Q: The target is a redox-active protein from the Asgard group, or possibly one domain of it: MSDIINEAKKYWENGFNCSQAAACGILDYYGYKQQSNVLKKALLPFGGGIGERSICGSLTGALAGLSSILHERGIEKDTIYKMTKKLKERFKEEIGTLYCKEILLEFTLPDGSIEFNTPGRRKTCDNTVFQAVSIVKEIIDAL

The starting design is a 65-residue minibinder: QFYEFIRRNPEFREQLYELRRMREEVDENADADDEESEELFREYWAARRAFISDPETQALLRELQ

Where do they meet?

A: The binder's four helices face target helices and loops running from Glu93 to Asn127, so residues numbered above 65 here are always the target's. All structures and outcomes are computed predictions, untested by experiment.

Q: Take L16M+R23K, in helix 2. Leu16 rests on the target's Leu105 and Glu106, while Arg23 salt-bridges Glu106 and touches Phe107 and Gly120. Mutant and starting design bind about equally: true or false?

A: False; predicted binding is far worse. Met16 keeps leucine's contacts, but Lys23 retains only Gly120, and binder Arg48 pairs with Glu106. Lysine may fit poorly here, though neither replacement is isolated.

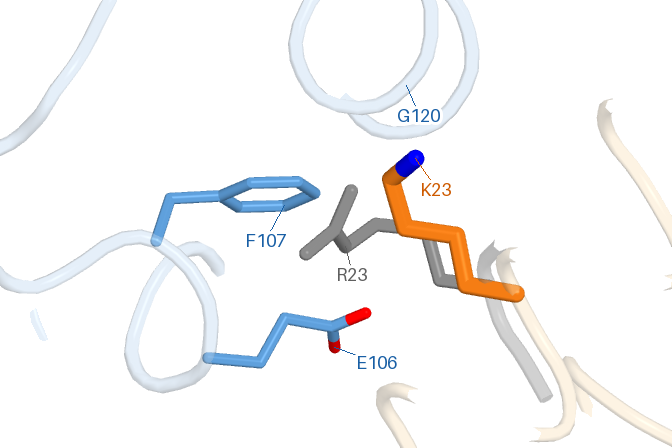
R23K near the target's Glu106, Phe107 and Gly120, with the old side chain gray, the new orange and target residues blue. The close-ups each come from a single predicted structure, whose polar contacts are dashed; the text follows the consensus of the predictions, so the two can differ.

Q: Arg20 hydrogen-bonds to the target backbone at Glu106 and Thr108; Arg49 bonds to Glu94's backbone and side chain. I need a binder at least as good as the start. Does R20Y+R49K clear that bar?

A: No, it is predicted to fall short. Tyr20 finds no stable contact and Lys49 merely leans on Glu94. Losing either arginine's bonds could be responsible.

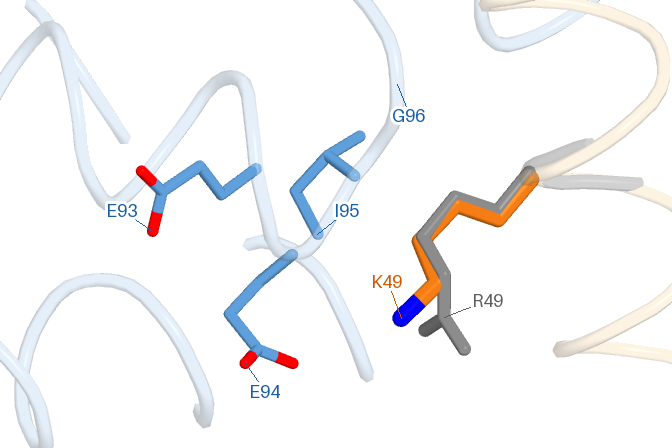
R49K beside the target's Glu94 and Ile95.

Q: Trp45, in helix 3, hydrogen-bonds to Glu94 and lies against Ile95, Thr124 and Asn127. Is binding lost with W45H?

A: Yes, modelled binding declines. His45 keeps only the bond to Glu94's backbone, and Arg48 loses its bond to Ile95's. The smaller ring probably leaves this design underpacked.

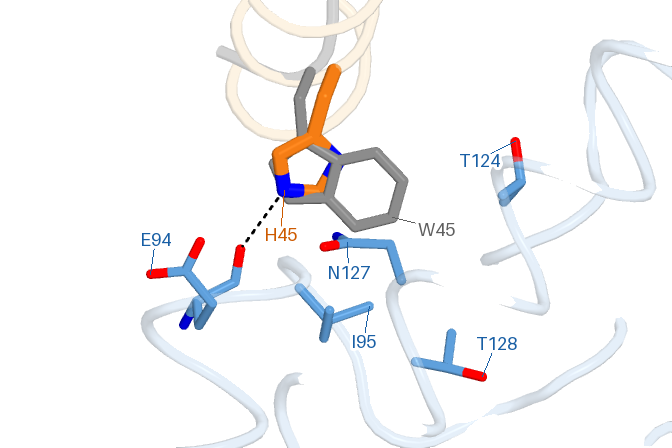
W45H among the target's Glu94, Ile95, Thr124 and Asn127.

Q: Asp27, in helix 2, hydrogen-bonds to Gly120's backbone. D27S leaves binding about equal: true or false?

A: True, as predicted. Ser27 makes no lasting contact and Arg23 also leaves Gly120, suggesting these contacts contribute little. The starting design remains the current lead.

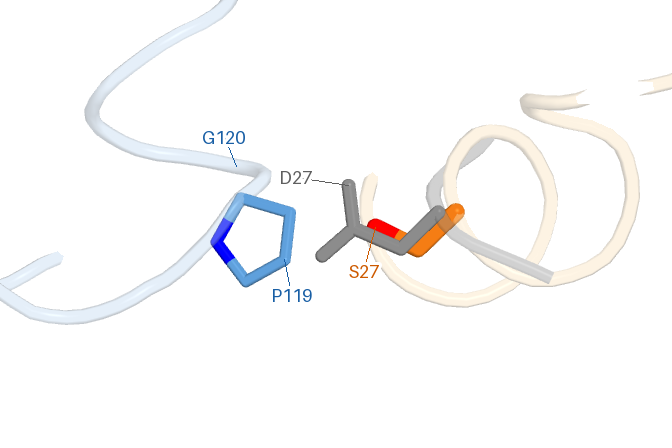
D27S near the target's Pro119 and Gly120.

Q: W45Q removes the ring lying on Ile95, Thr124 and Asn127. Does it at least match the current lead?

A: No, its computed binding is weaker. Gln45 hydrogen-bonds to Asn127, but the packing disappears, as does Arg49's salt bridge. A flexible amide seems a poor substitute for the broad ring.

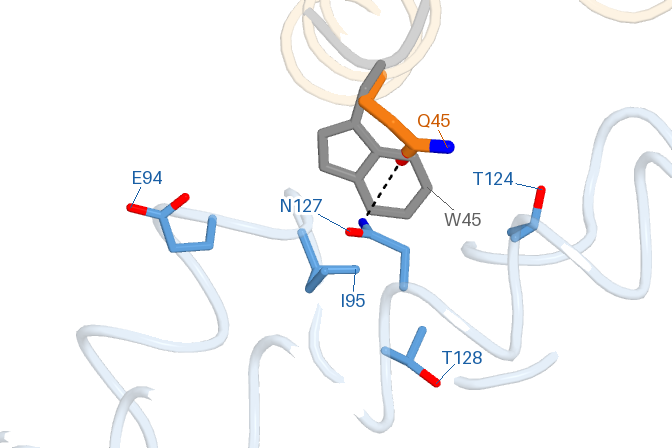
W45Q facing the target's Glu94, Ile95 and Asn127.

Q: Tyr3, in helix 1, touches Pro110, and their backbones share a hydrogen bond. Does Y3R cost binding?

A: No, predicted binding improves, making this mutant the current lead. Arg3 keeps both contacts, and binder Phe2 now reaches Pro110. That may help, but the contacts offer no clear explanation.

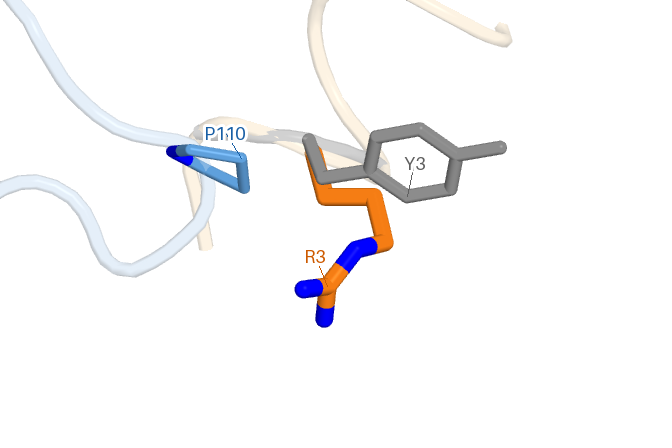
Y3R beside the target's Pro110.

Q: W45H+R49K changes both residues that hydrogen-bond to Glu94. It binds about as well as the current lead: true or false?

A: False; it is expected to bind far worse. His45 bonds to Glu94's backbone and Asn127 but lacks tryptophan's packing, while Lys49 touches Glu94 and Ile95 without a salt bridge. Either loss may loosen helix 3.

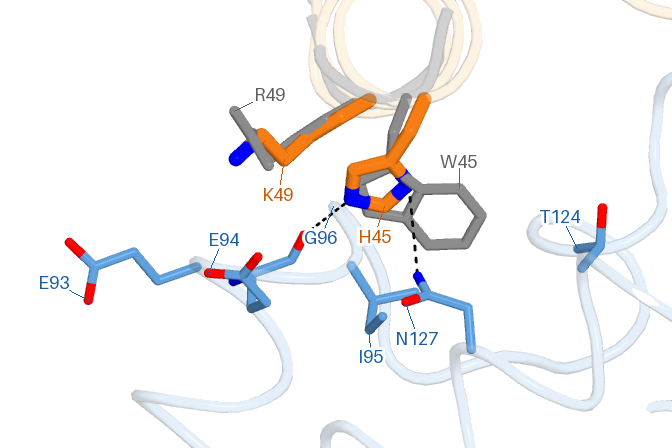
W45H+R49K around the target's Glu94, Ile95 and Asn127.

Q: Ile52, in helix 3, covers Gly96, Thr97 and Leu105. Is I52T at least as good as the current lead?

A: No, it falls short in the prediction. Thr52 only grazes the target, so this patch probably favors a larger, nonpolar side chain.

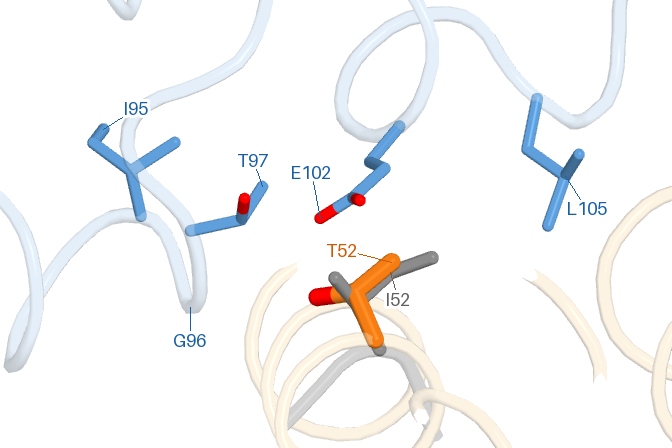
I52T over the target's Gly96, Thr97 and Leu105.

Q: Gln58, in helix 4, hydrogen-bonds to Glu102, and Trp45 spans Ile95 and Thr124. Is binding lost with W45H+Q58R?

A: Yes, modelled binding drops sharply. Arg58 salt-bridges Glu102, but His45 holds only Asn127. The new charge pair apparently cannot offset the lost packing.

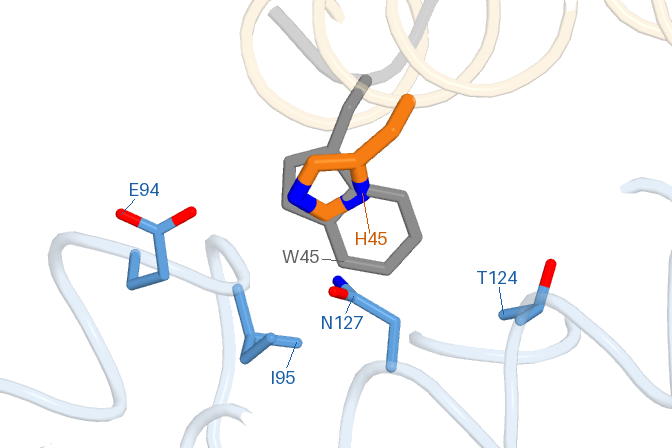
W45H near the target's Ile95, Thr124 and Asn127.

Q: In the current lead, Asp27 just brushes Gly120. D27A binds about equally: true or false?

A: True, by the prediction, and Asp27 stays. Ala27 has no persistent contact, again suggesting that the carboxylate is dispensable.

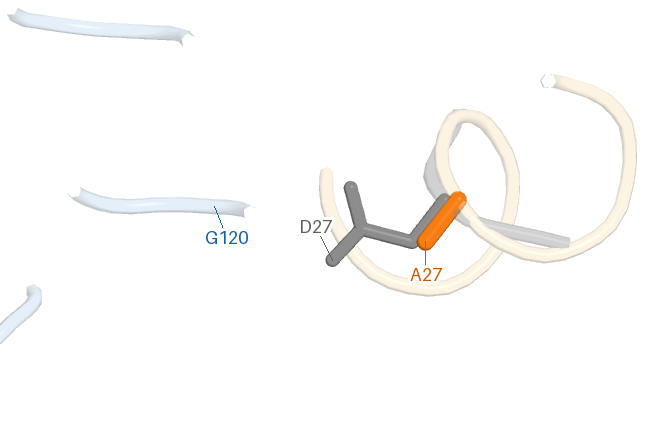
D27A beside the target's Gly120.

Q: R3I replaces the arginine that touches and bonds to Pro110. Does it meet the current lead's standard?

A: Yes, predicted binding matches it, though Arg3 is retained. Ile3 makes the same contacts. A backbone bond needs no particular side chain, and positive charge appears unnecessary here.

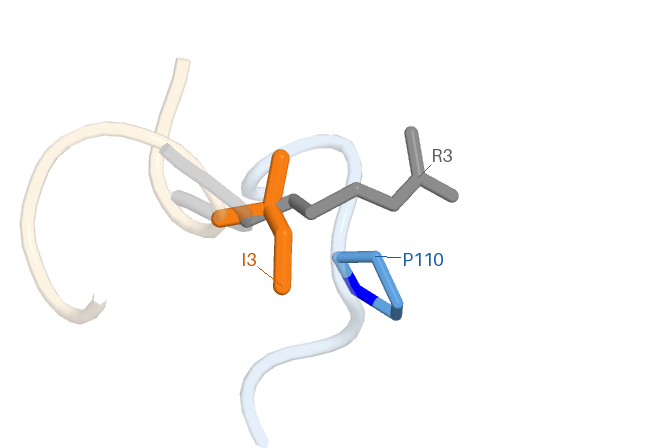
R3I against the target's Pro110.

Q: With Arg3 in place, Trp45 still contacts Glu94, Ile95, Thr124 and Asn127. Does W45H alone lose binding now?

A: Yes, computed binding falls steeply. His45 reaches Glu94, Ile95 and Asn127 but misses Thr124, and Arg48 releases Ile95. These surroundings seem to favor tryptophan's bulk.

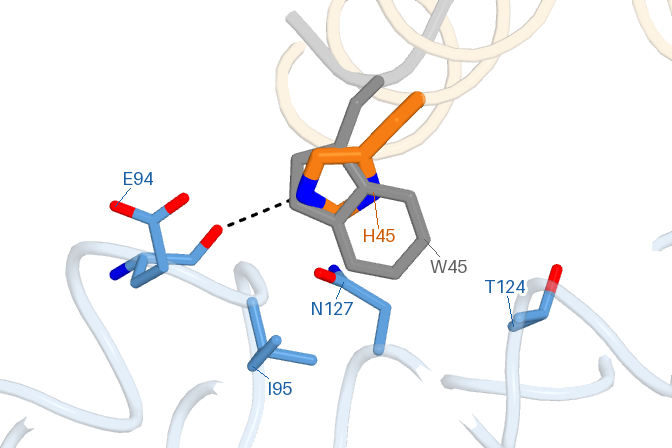
W45H with the target's Glu94, Ile95, Thr124 and Asn127.

Q: Y17A+W45H changes that same tryptophan and Tyr17, in helix 2, which has no regular target partner. Binding stays about equal: true or false?

A: False; it is predicted to be far worse. Ala17 stays clear of the target, and His45 again misses Thr124 despite bonding to Glu94 and Asn127. W45H alone could account for this.

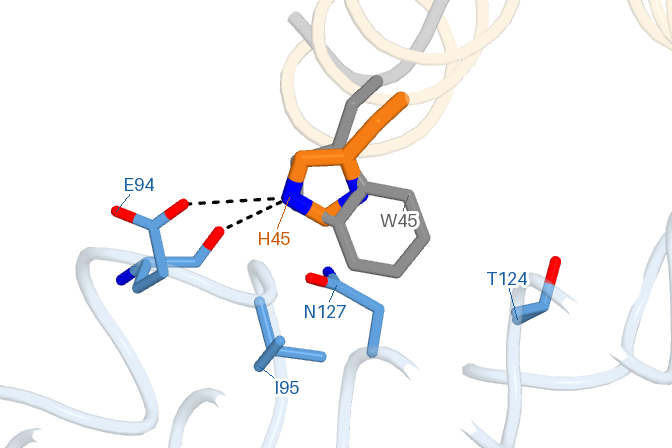
W45H beside the target's Glu94, Thr124 and Asn127.

Q: Ile52 sits on Gly96, Thr97 and Leu105, and Ser53 on Gly96. Does I52L+S53V measure up to the current lead?

A: No, modelled binding is weaker. Both still touch Gly96, but Leu52 trades Thr97 and Leu105 for Glu102. Isoleucine's shape may matter, although Val53 could share the blame.

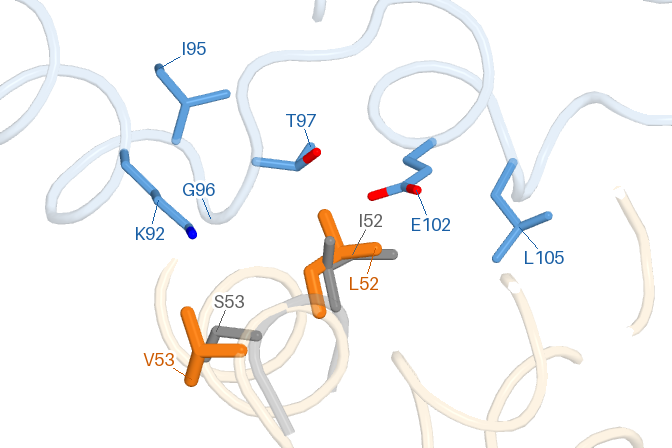
I52L+S53V near the target's Gly96, Thr97, Glu102 and Leu105.

Q: Tyr44, in helix 3, presses against Glu106 and hydrogen-bonds to it. Is binding lost with Y44L?

A: No, a gain is predicted, and Y44L joins Y3R in the current lead. Leu44 hardly reaches Glu106 and Arg48 leaves Ile103, so the contacts don't explain it. Perhaps leucine relieves crowding or stabilizes the helix.

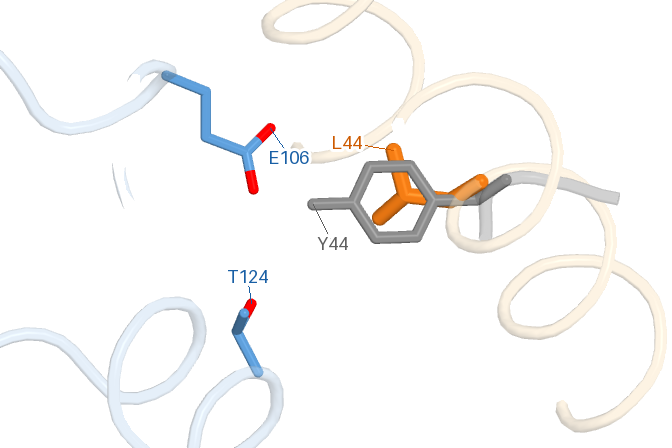
Y44L near the target's Glu106 and Thr124.

Q: Phe2, in helix 1, nestles against Leu105 and Thr108. F2Q binds about equally: true or false?

A: False; expected binding is worse. Gln2 abandons both and only skims Leu109 and Pro110. A polar amide likely covers Leu105 less well than a hydrophobic ring.

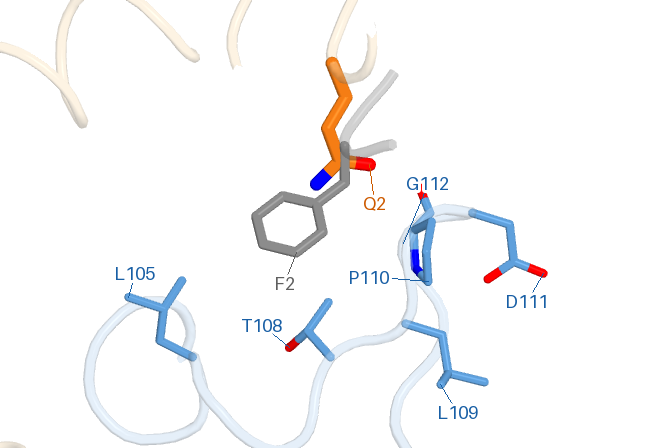
F2Q by the target's Leu105, Thr108, Leu109 and Pro110.

Q: Arg23 now salt-bridges Glu106, bonds to Thr124 and touches Phe107 and Gly120. Trp45 still meets Glu94, Ile95, Thr124 and Asn127. Does R23A+W45H at least equal the current lead?

A: Yes, it surpasses it in predicted binding, and both replacements are kept. Ala23 touches Phe107, while His45 bonds to Glu94 and rests on Ile95. Along helix 2, Leu19 gains Glu106, Val26 gains Lys123 and Asp27 gains Pro119. Smaller side chains, alongside Leu44, may let that helix settle closer, but neither replacement can be credited alone.

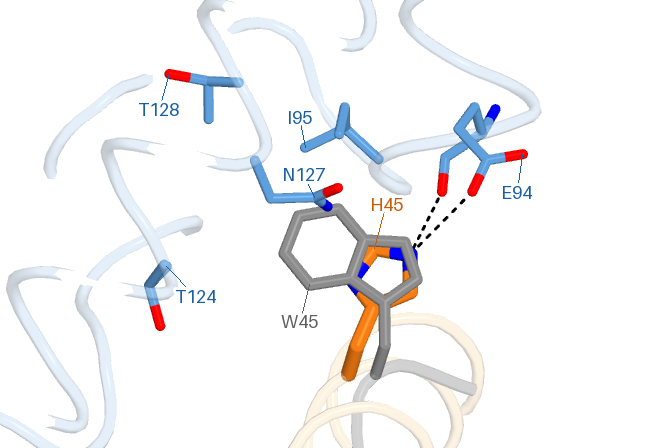
W45H alongside the target's Glu94, Ile95 and Thr124.

Q: Arg48 now salt-bridges Glu106 and hydrogen-bonds to Thr124 and Ile103's backbone; Ile52 covers Gly96 and Thr97. Is binding lost with R48Y+I52L?

A: Yes, predicted binding declines greatly. The binder cannot be placed reliably, so its contacts are unknown. Tyrosine probably cannot reproduce arginine's charged network, though Leu52 may contribute.

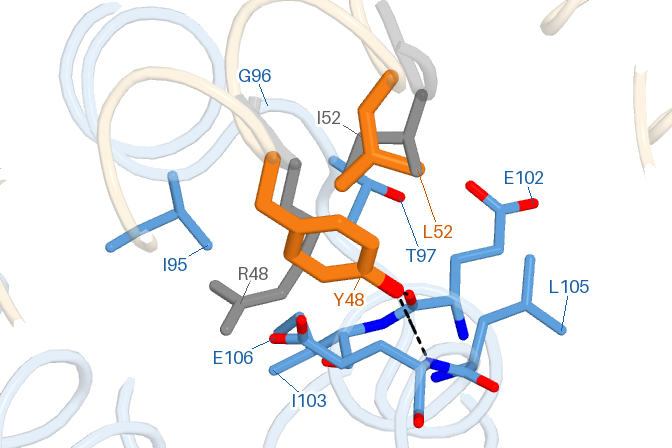
R48Y+I52L with the target's Gly96, Thr97, Ile103 and Glu106.

Q: Which design comes out best?

A: Y3R+R23A+Y44L+W45H, which has a confidently modelled interface and is predicted to bind far better than the start: QFREFIRRNPEFREQLYELRRMAEEVDENADADDEESEELFRELHAARRAFISDPETQALLRELQ

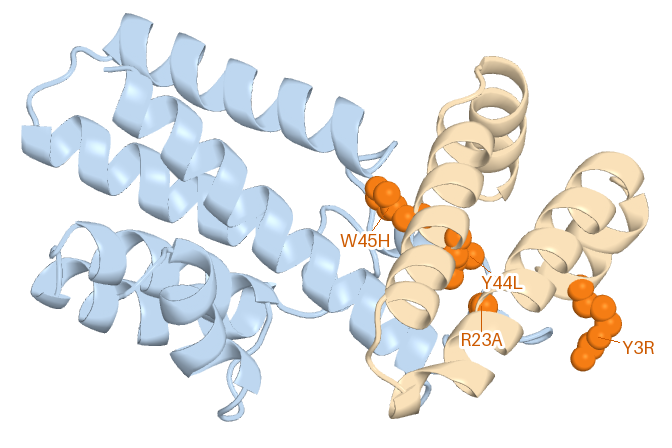
The final complex, with the target pale blue, the binder pale orange and side chains that differ from the start as orange spheres.

Q: What does this target want from a binder?

A: The predictions favor hydrophobic cover for the target's Leu105, supplied by Phe2 with Phe12, Leu16 and Phe51, and isoleucine at 52 over Gly96 and Thr97. They also favor arginines at 20, 48 and 49, which engage Glu106, Glu94 and exposed backbone, although that evidence comes from paired replacements. Position 3 does equally well with arginine or isoleucine against Pro110, position 27 tolerates small neutral residues, and 44 prefers leucine to tyrosine.

They disfavor glutamine at 2, threonine at 52 and shrinking Trp45 on its own. Histidine at 45 appears in an improved design only with Ala23 and Leu44, so side-chain size is best judged together with its neighbors.